# Designing a minibinder against a Paenibacillus Mrr-like domain protein

The target is the restriction system protein Mrr-like N-terminal domain-containing protein from Paenibacillus.

Target sequence: MLTKHDLSNFIIECIKQNDGKATVLEVSKYIWSNYEKELRSSGDLFYTWQYVYRWQATELRNKGILKKHDKSRYWELSETYFPNDNLIC

Starting binder sequence: SIEEKFDILLKRFFQYFDKYFDGELTAEEKELLKQIIEELIEAAEEAGTAEAAPLAKFIKPFKKELDEDEN

Folding the sequences together gives this model.
Amino acid sequence: MLTKHDLSNFIIECIKQNDGKATVLEVSKYIWSNYEKELRSSGDLFYTWQYVYRWQATELRNKGILKKHDKSRYWELSETYFPNDNLIC
Amino acid sequence: SIEEKFDILLKRFFQYFDKYFDGELTAEEKELLKQIIEELIEAAEEAGTAEAAPLAKFIKPFKKELDEDEN
């Protein structure tokens, strides 16, 4: 049974897999393609998940995990999410 | 029909819902969103479909957050 916090994790998974940025459509496709069966077993979340994960993205932006939007339709991980990135070059 | 009214209101709600979190709504648009939400909740409860009830349950907490936004 999935919760809104599971959707938060799926957003992060999708962005990481998508070279650090993803559109809303790409996130929707990722969640559905990988977690459809789990969503179908999650009660109300089966009907509300597209609204719920959008709200969760805003929470992630407020926490500094995602970059705040400017004019871009891409959701991106914040640089502070990876503070110890090895930039040896 | 109530189901057609619900569908129209839901589409309008979704458009403003996305803009609200980006901070792009004016004060007038926030008031319009509150009115849309009131009508949407009423339509959803009247329709009583398998989709409408979970959406009404989701939207009520969002309306409370929107009402507590003093702007």
């Amino acid at each position: 049974m999935l919760t809104k916090h599971d959707l938060s994790n799926f957003i992060i998974e999708c962005i990481k897999q998508n070279d650090g940025k993803a559109t809303v459509l790409e996130v929707s496709k990722y969640i559905w393609s990988n977690y459809e069966k789990e969503l179908r077993s999650s009660g109300d979340l089966f009907y509300t998940w597209q609204y719920v994960y959008r709200w969760q993205a805003t929470e992630l932006r407020n926490k500094g995990i995602l970059k705040k939007h400017d004019k871009s339709r891409y959701w991106e991980l914040s640089e502070t999410y990876f503070p110890n990135d090895n930039l040896i070059c | 029909s109530i189901e057609e009214k619900f569908d129209i209101l839901l589409k309008r709600f979704f458009q403003y819902f996305d803009k609200y979190f980006d901070g792009e709504l004016t004060a007038e648009e926030k008031e319009l969103l509150k009115q849309i939400i009131e009508e949407l909740i009423e339509a959803a409860e009247e329709a009583g479909t398998a989709e409408a009830a979970p959406l009404a349950k989701f939207i009520k907490p969002f309306k409370k957050e929107l009402d507590e936004d003093e702007n």

All structures and binding outcomes here are computed predictions, and none has been measured.

## Candidate 1

Is K57R/F62P worth pursuing for predicted binding, compared with the template (the best binder so far, here the starting design)?

Result: No, it is predicted to bind far worse. In the template's helix 3, K57 forms a salt bridge with target D44 and F62 rests against target W55. The candidate cannot be placed reliably on the target. Arginine keeps the positive charge, whereas proline removes an aromatic ring and can disrupt a helix, so F62P is the likelier cause, though this pair cannot establish that.

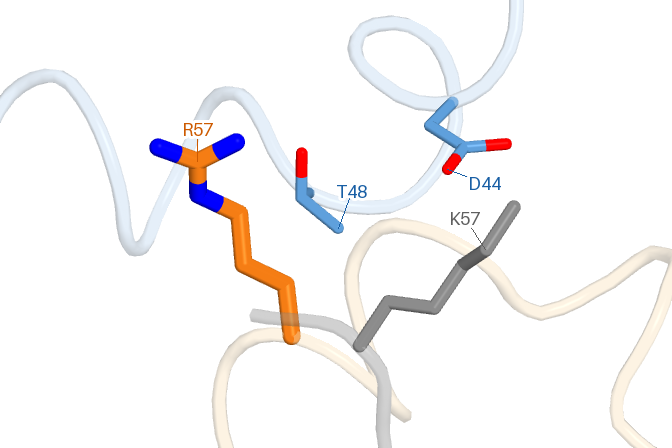
K57R near target D44 and T48, overlaid on the earlier design's pose, with the old side chain gray, the new one orange and target residues blue. Each close-up shows one of several predicted models, with close polar atoms joined by dashes; the text counts only contacts that most of the models share.

## Candidate 2

True or false: relative to the template, F62Y would favor predicted binding.

Result: False; it is expected to disfavor binding. Tyrosine adds only a hydroxyl to the ring that lies against target W55, yet the binding mode becomes uncertain. This spot may prefer a wholly nonpolar ring.

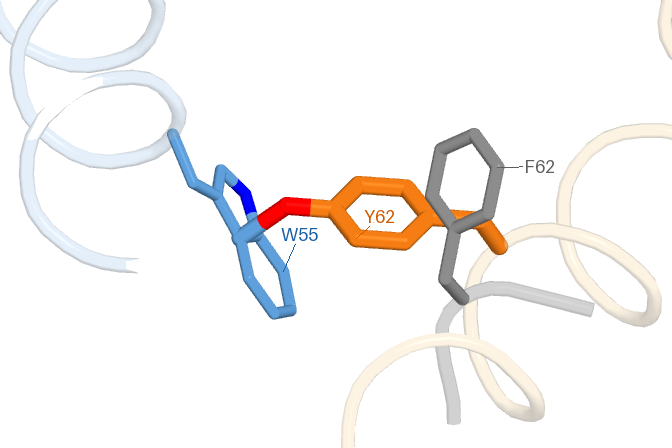
F62Y beside target W55.

## Candidate 3

True or false: D18I makes the design a weaker predicted binder.

Result: True, it becomes weaker in the model. D18, in binder helix 1, pairs with the positive charge of target R54. Isoleucine cannot form that salt bridge, which may be why no dependable pose emerges.

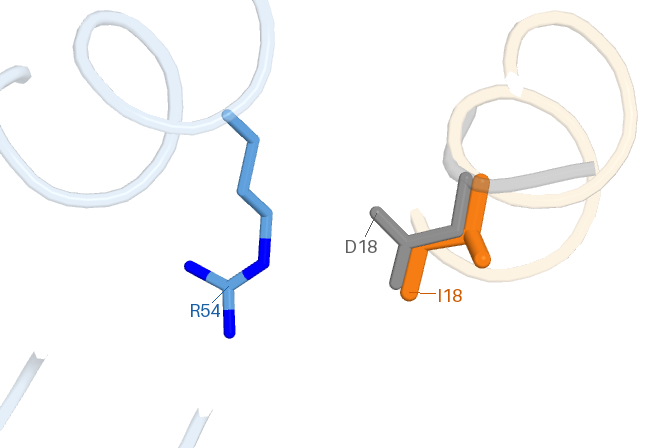
D18I near target R54, overlaid on the earlier design's pose.

## Candidate 4

Say what L10F does to the modelled interaction.

Result: It loosens the predicted interaction. L10, in binder helix 1, touches target Y51, and with phenylalanine there the placement is unresolved. Binder F13, F14, F17, L55 and F58 already surround that tyrosine, so another rigid ring may be hard to accommodate.

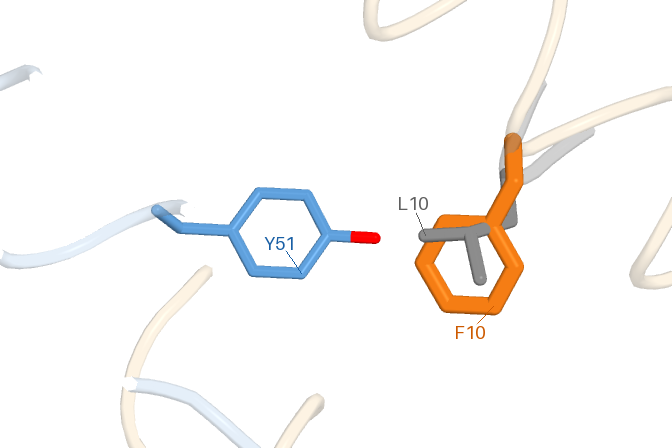
L10F near target Y51, overlaid on the earlier design's pose.

## Candidate 5

Is P54A worth pursuing for predicted binding?

Result: Yes, it is predicted to bind better. Alanine sits against target D44 and Y47, as proline did in helix 3. Elsewhere, binder A50 now reaches target Y47, and binder D22 gains a hydrogen bond to target H69. Alanine is small and suits a helix, so it may let the binder settle more snugly. This candidate becomes the template.

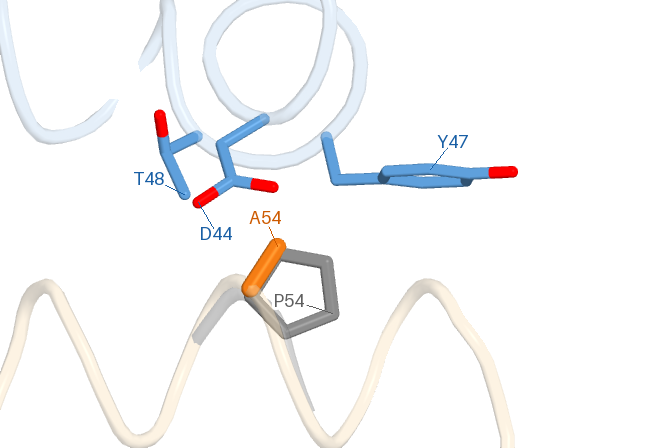
P54A with target D44, Y47 and T48.

## Candidate 6

True or false: relative to the template, F21E/A54K would favor predicted binding.

Result: False; it is expected to disfavor binding strongly. F21, in binder helix 1, covers target R54, W55 and T58, while binder A54 fits against target D44 and Y47. The candidate has no trustworthy pose. Each new charge has an opposite charge nearby, but that may not repay the loss of nonpolar packing or the length of lysine. Either replacement could be responsible.

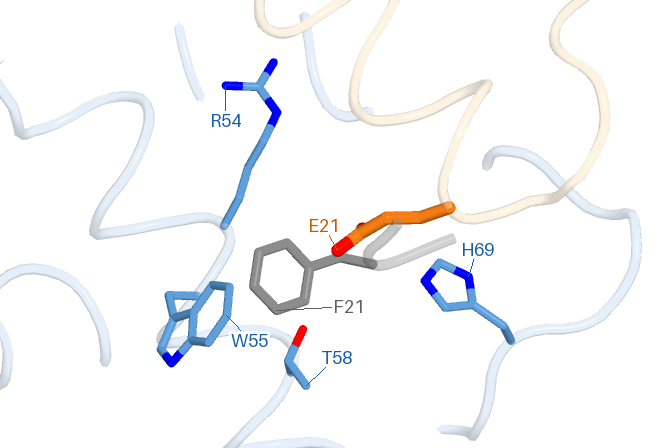
F21E with target R54, W55, T58 and H69.

## Candidate 7

True or false: F62H makes the design a weaker predicted binder.

Result: True, its computed binding weakens. Histidine keeps the contact with target W55 and adds a hydrogen bond to it. Binder F17 also reaches that tryptophan, while binder E65 loses touch with it. Together with F62Y, this suggests that a more polar ring serves less well here than phenylalanine, even when it finds a hydrogen-bond partner.

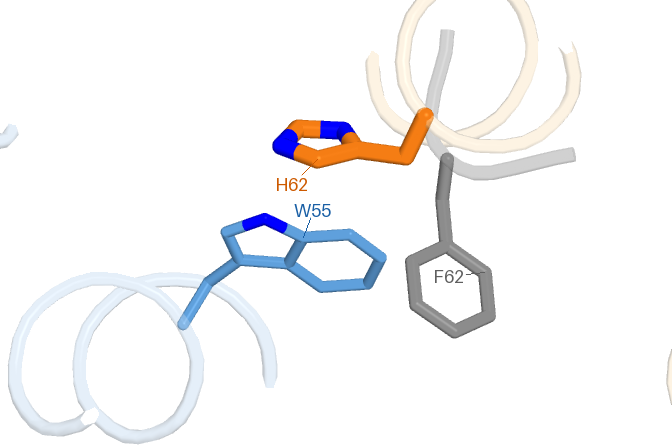
F62H beside target W55.

## Candidate 8

Say what F17V/D18S does to the modelled interaction.

Result: It greatly loosens the predicted interaction. In the template's helix 1, F17 lies against target Y51 and R54, and D18 both touches R54 and pairs with its charge. Valine has less reach and serine has no charge, and the model finds no convincing placement. Both losses plausibly matter, but their shares are unknown.

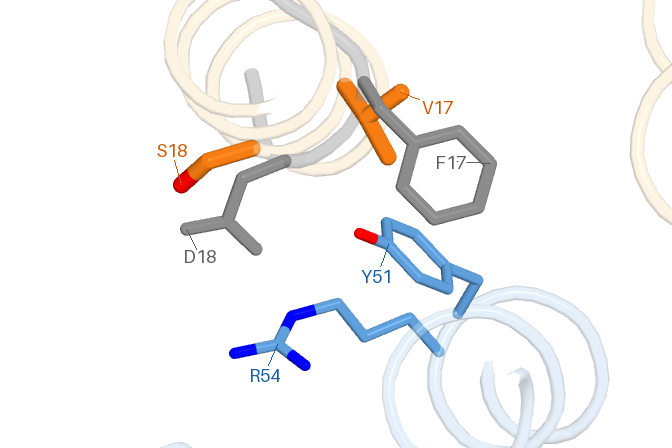
F17V/D18S near target Y51 and R54, overlaid on the earlier design's pose.

## Candidate 9

Is L55V/E65K worth pursuing for predicted binding?

Result: Not for binding, which is predicted to stay about the same. In binder helix 3, L55 rests on target Y51, whereas the shorter valine only grazes target T48 and Y51. Binder K65 touches target W55 as glutamate did, suggesting that this contact depends little on the sign of the charge. Both positions seem tolerant, unless the effects cancel. The template stays.

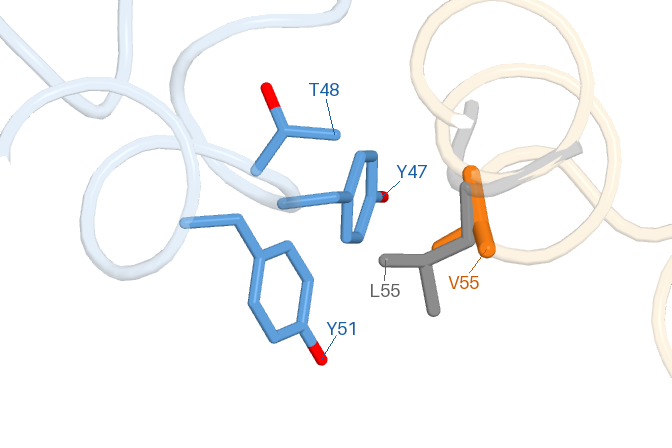
L55V with target Y47, T48 and Y51.

## Candidate 10

True or false: relative to the template, K57Y/F58L would favor predicted binding.

Result: False; it is expected to disfavor binding sharply, and the pose becomes uncertain. Tyrosine gives up the salt bridge from binder K57 to target D44. Leucine replaces the broad ring of binder F58, which spans target T48, Y51, V52 and W55. Helix 3 probably loses both charge pairing and surface coverage, though neither replacement is tested alone.

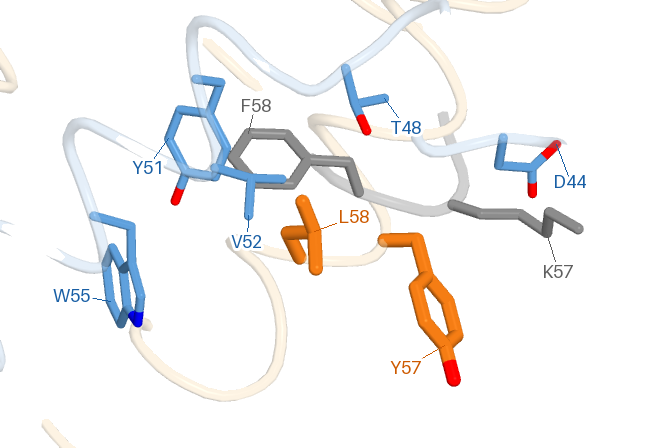
K57Y/F58L with target D44, T48, Y51, V52 and W55.

## Candidate 11

True or false: A54Y/P61F makes the design a weaker predicted binder.

Result: True, it becomes much weaker in the model. In the template's helix 3, A54 nestles against target D44 and Y47, and P61 just brushes target W55. With large rings at both positions, no reliable complex is found. Crowding at binder position 54 is a reasonable guess, but P61F may contribute.

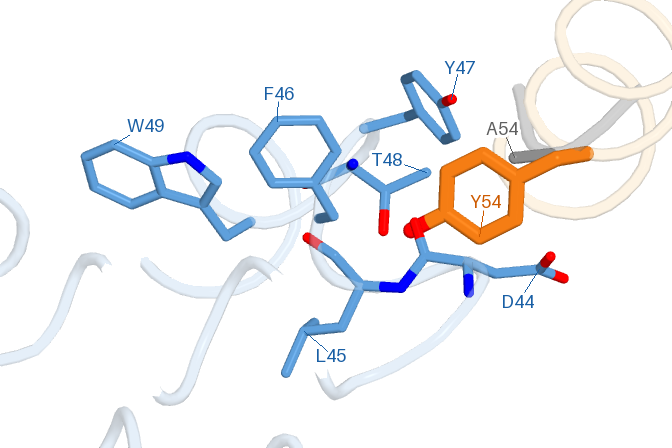
A54Y near target D44, L45, F46, Y47, T48 and W49, overlaid on the earlier design's pose.

## Candidate 12

Say what G23E/K57R does to the modelled interaction.

Result: It tightens the predicted interaction. Binder position 23 lies in a loop and makes no lasting target contact as either residue. Binder R57 keeps the salt bridge to target D44. Arginine's broad charged group may pair better with aspartate, but the contacts do not explain the gain or assign it to either replacement. Since arginine is acceptable here, suspicion in candidate 1 falls further on F62P. Both replacements enter the template.

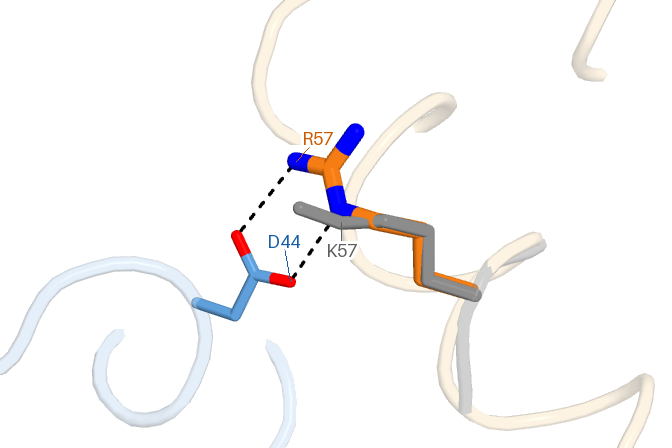
K57R beside target D44.

## Candidate 13

Is F21M worth pursuing for predicted binding?

Result: Yes, it is expected to bind better. Binder F21 lies against target R54, W55 and T58. Methionine keeps the packing with R54 and W55, and backbone hydrogen bonds now link this position to target T58 and R61. A slimmer, flexible, nonpolar side chain may allow the closer approach these bonds need. M21 is carried forward.

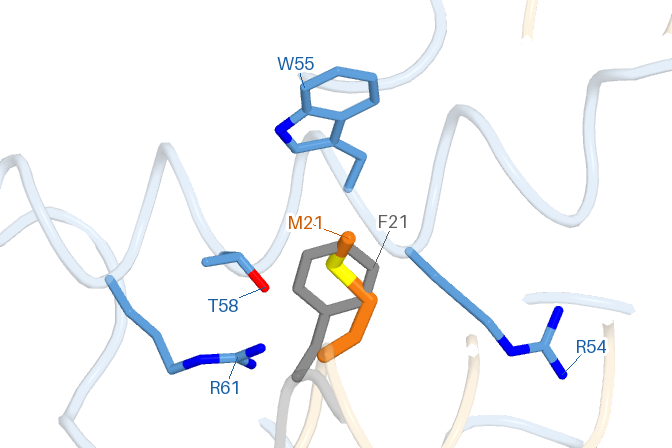
F21M with target R54, W55, T58 and R61.

## Candidate 14

True or false: relative to the template, L10R/F13L/A54M would favor predicted binding.

Result: False; predicted binding is far poorer. In this template, L10 only skims target Y51, F13 sits against it, and A54 meets target D44 and Y47. The candidate adds a charge near the tyrosine, removes a ring beside it and enlarges binder position 54. Any of these could account for its lack of a credible pose.

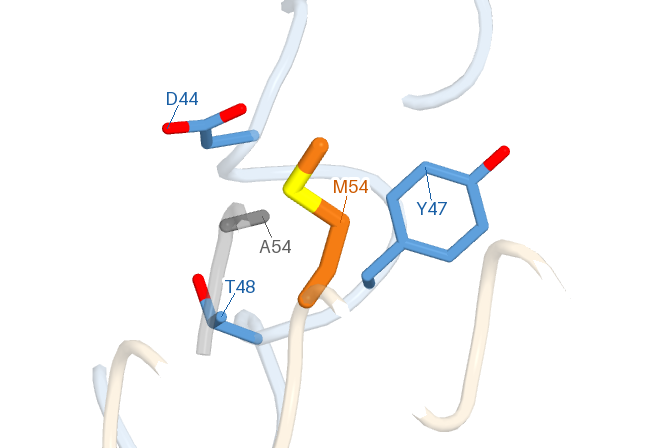
A54M with target D44, Y47 and T48.

## Candidate 15

True or false: A50P makes the design a weaker predicted binder.

Result: False; its computed binding barely shifts. Proline touches target Y47 just as alanine does. Binder position 50 appears to lie near the start of helix 3, where proline is usually easier to accommodate. The template is unchanged.

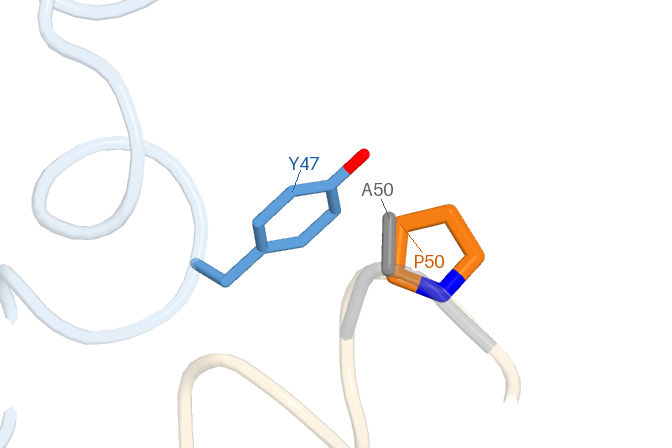
A50P beside target Y47.

## Candidate 16

Say what A50P/L55I/A56Y does to the modelled interaction.

Result: It tightens the predicted interaction. In binder helix 3, P50 retains the contact with target Y47 and I55 retains the one with target Y51, while position 56 has no persistent target contact before or after. A50P alone was about neutral, which points to L55I, A56Y or the combination. Isoleucine might fit the tyrosine better, or Y56 might steady the binder's fold, but the contacts leave this open. All three join the template.

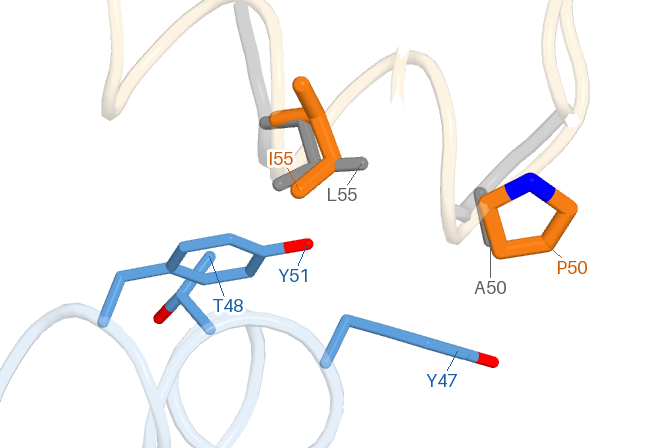
A50P/L55I with target Y47, T48 and Y51.

## Candidate 17

Is A54I worth pursuing for predicted binding?

Result: No, it is predicted to bind far worse. Binder A54 sits against target D44 and Y47, and the bulkier, branched isoleucine leaves the complex without a dependable pose. This lone replacement suggests that space is tight, consistent with the poor predictions for candidates carrying lysine, tyrosine or methionine here. The template keeps alanine.

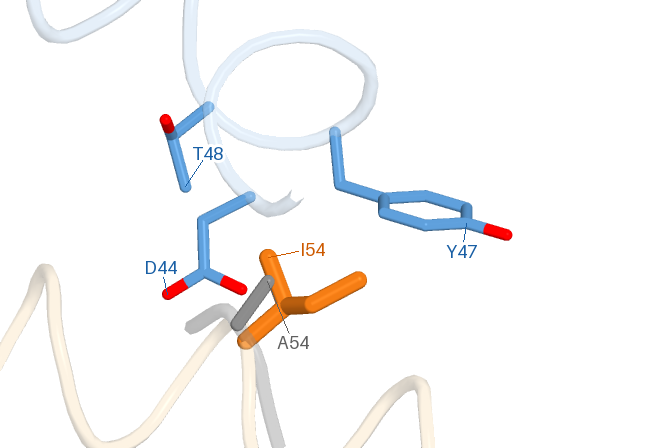
A54I near target D44, Y47 and T48, overlaid on the earlier design's pose.

## The final design

The best design overall is candidate 16, which carries F21M/G23E/A50P/P54A/L55I/A56Y/K57R. It is predicted to bind far better than the starting design, and its interface is modelled with confidence.

Final binder sequence: SIEEKFDILLKRFFQYFDKYMDEELTAEEKELLKQIIEELIEAAEEAGTPEAAAIYRFIKPFKKELDEDEN

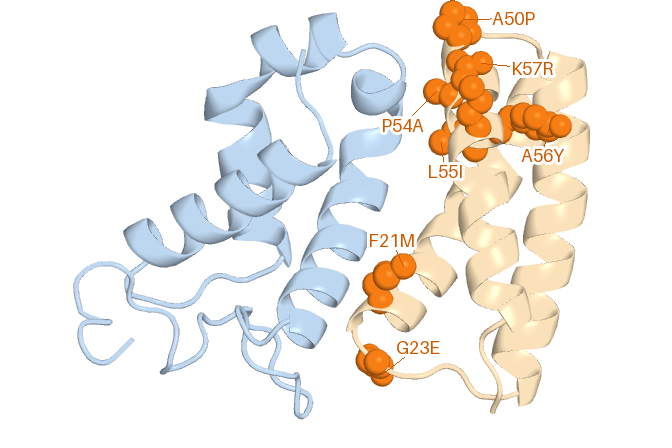
The whole final complex, with the target pale blue, the binder pale orange and side chains that differ from the start as orange spheres.

## What this target wants from a binder

The predictions favor nonpolar cover, from binder helices 1 and 3, over the target's aromatic residues Y47, Y51 and W55. Binder L10, F13, F14, F17 and I55 gather around target Y51, and binder F58 reaches from T48 across to W55. Binder P50 and E51 meet target Y47, while binder F62 and E65 meet target W55. Phenylalanine is preferred at binder position 62 over tyrosine or histidine, and leucine at position 10 over phenylalanine.

Around this patch, the predictions favor complementary charges: binder D18 for target R54, and a positive residue at binder position 57 for target D44. Binder D22 adds a hydrogen bond to target H69. Flexible methionine is favored at binder position 21, where packing combines with backbone hydrogen bonds, and small alanine at position 54. Binder positions 50, 55 and 65 appear more forgiving.

The clearest things to avoid, by these predictions, are bulk at binder position 54, a more polar ring at 62 and loss of the negative charge at 18. Shrinking binder F13, F17 or F58, charging position 21 or putting proline at 62 also looks risky, though that evidence comes only from combined replacements.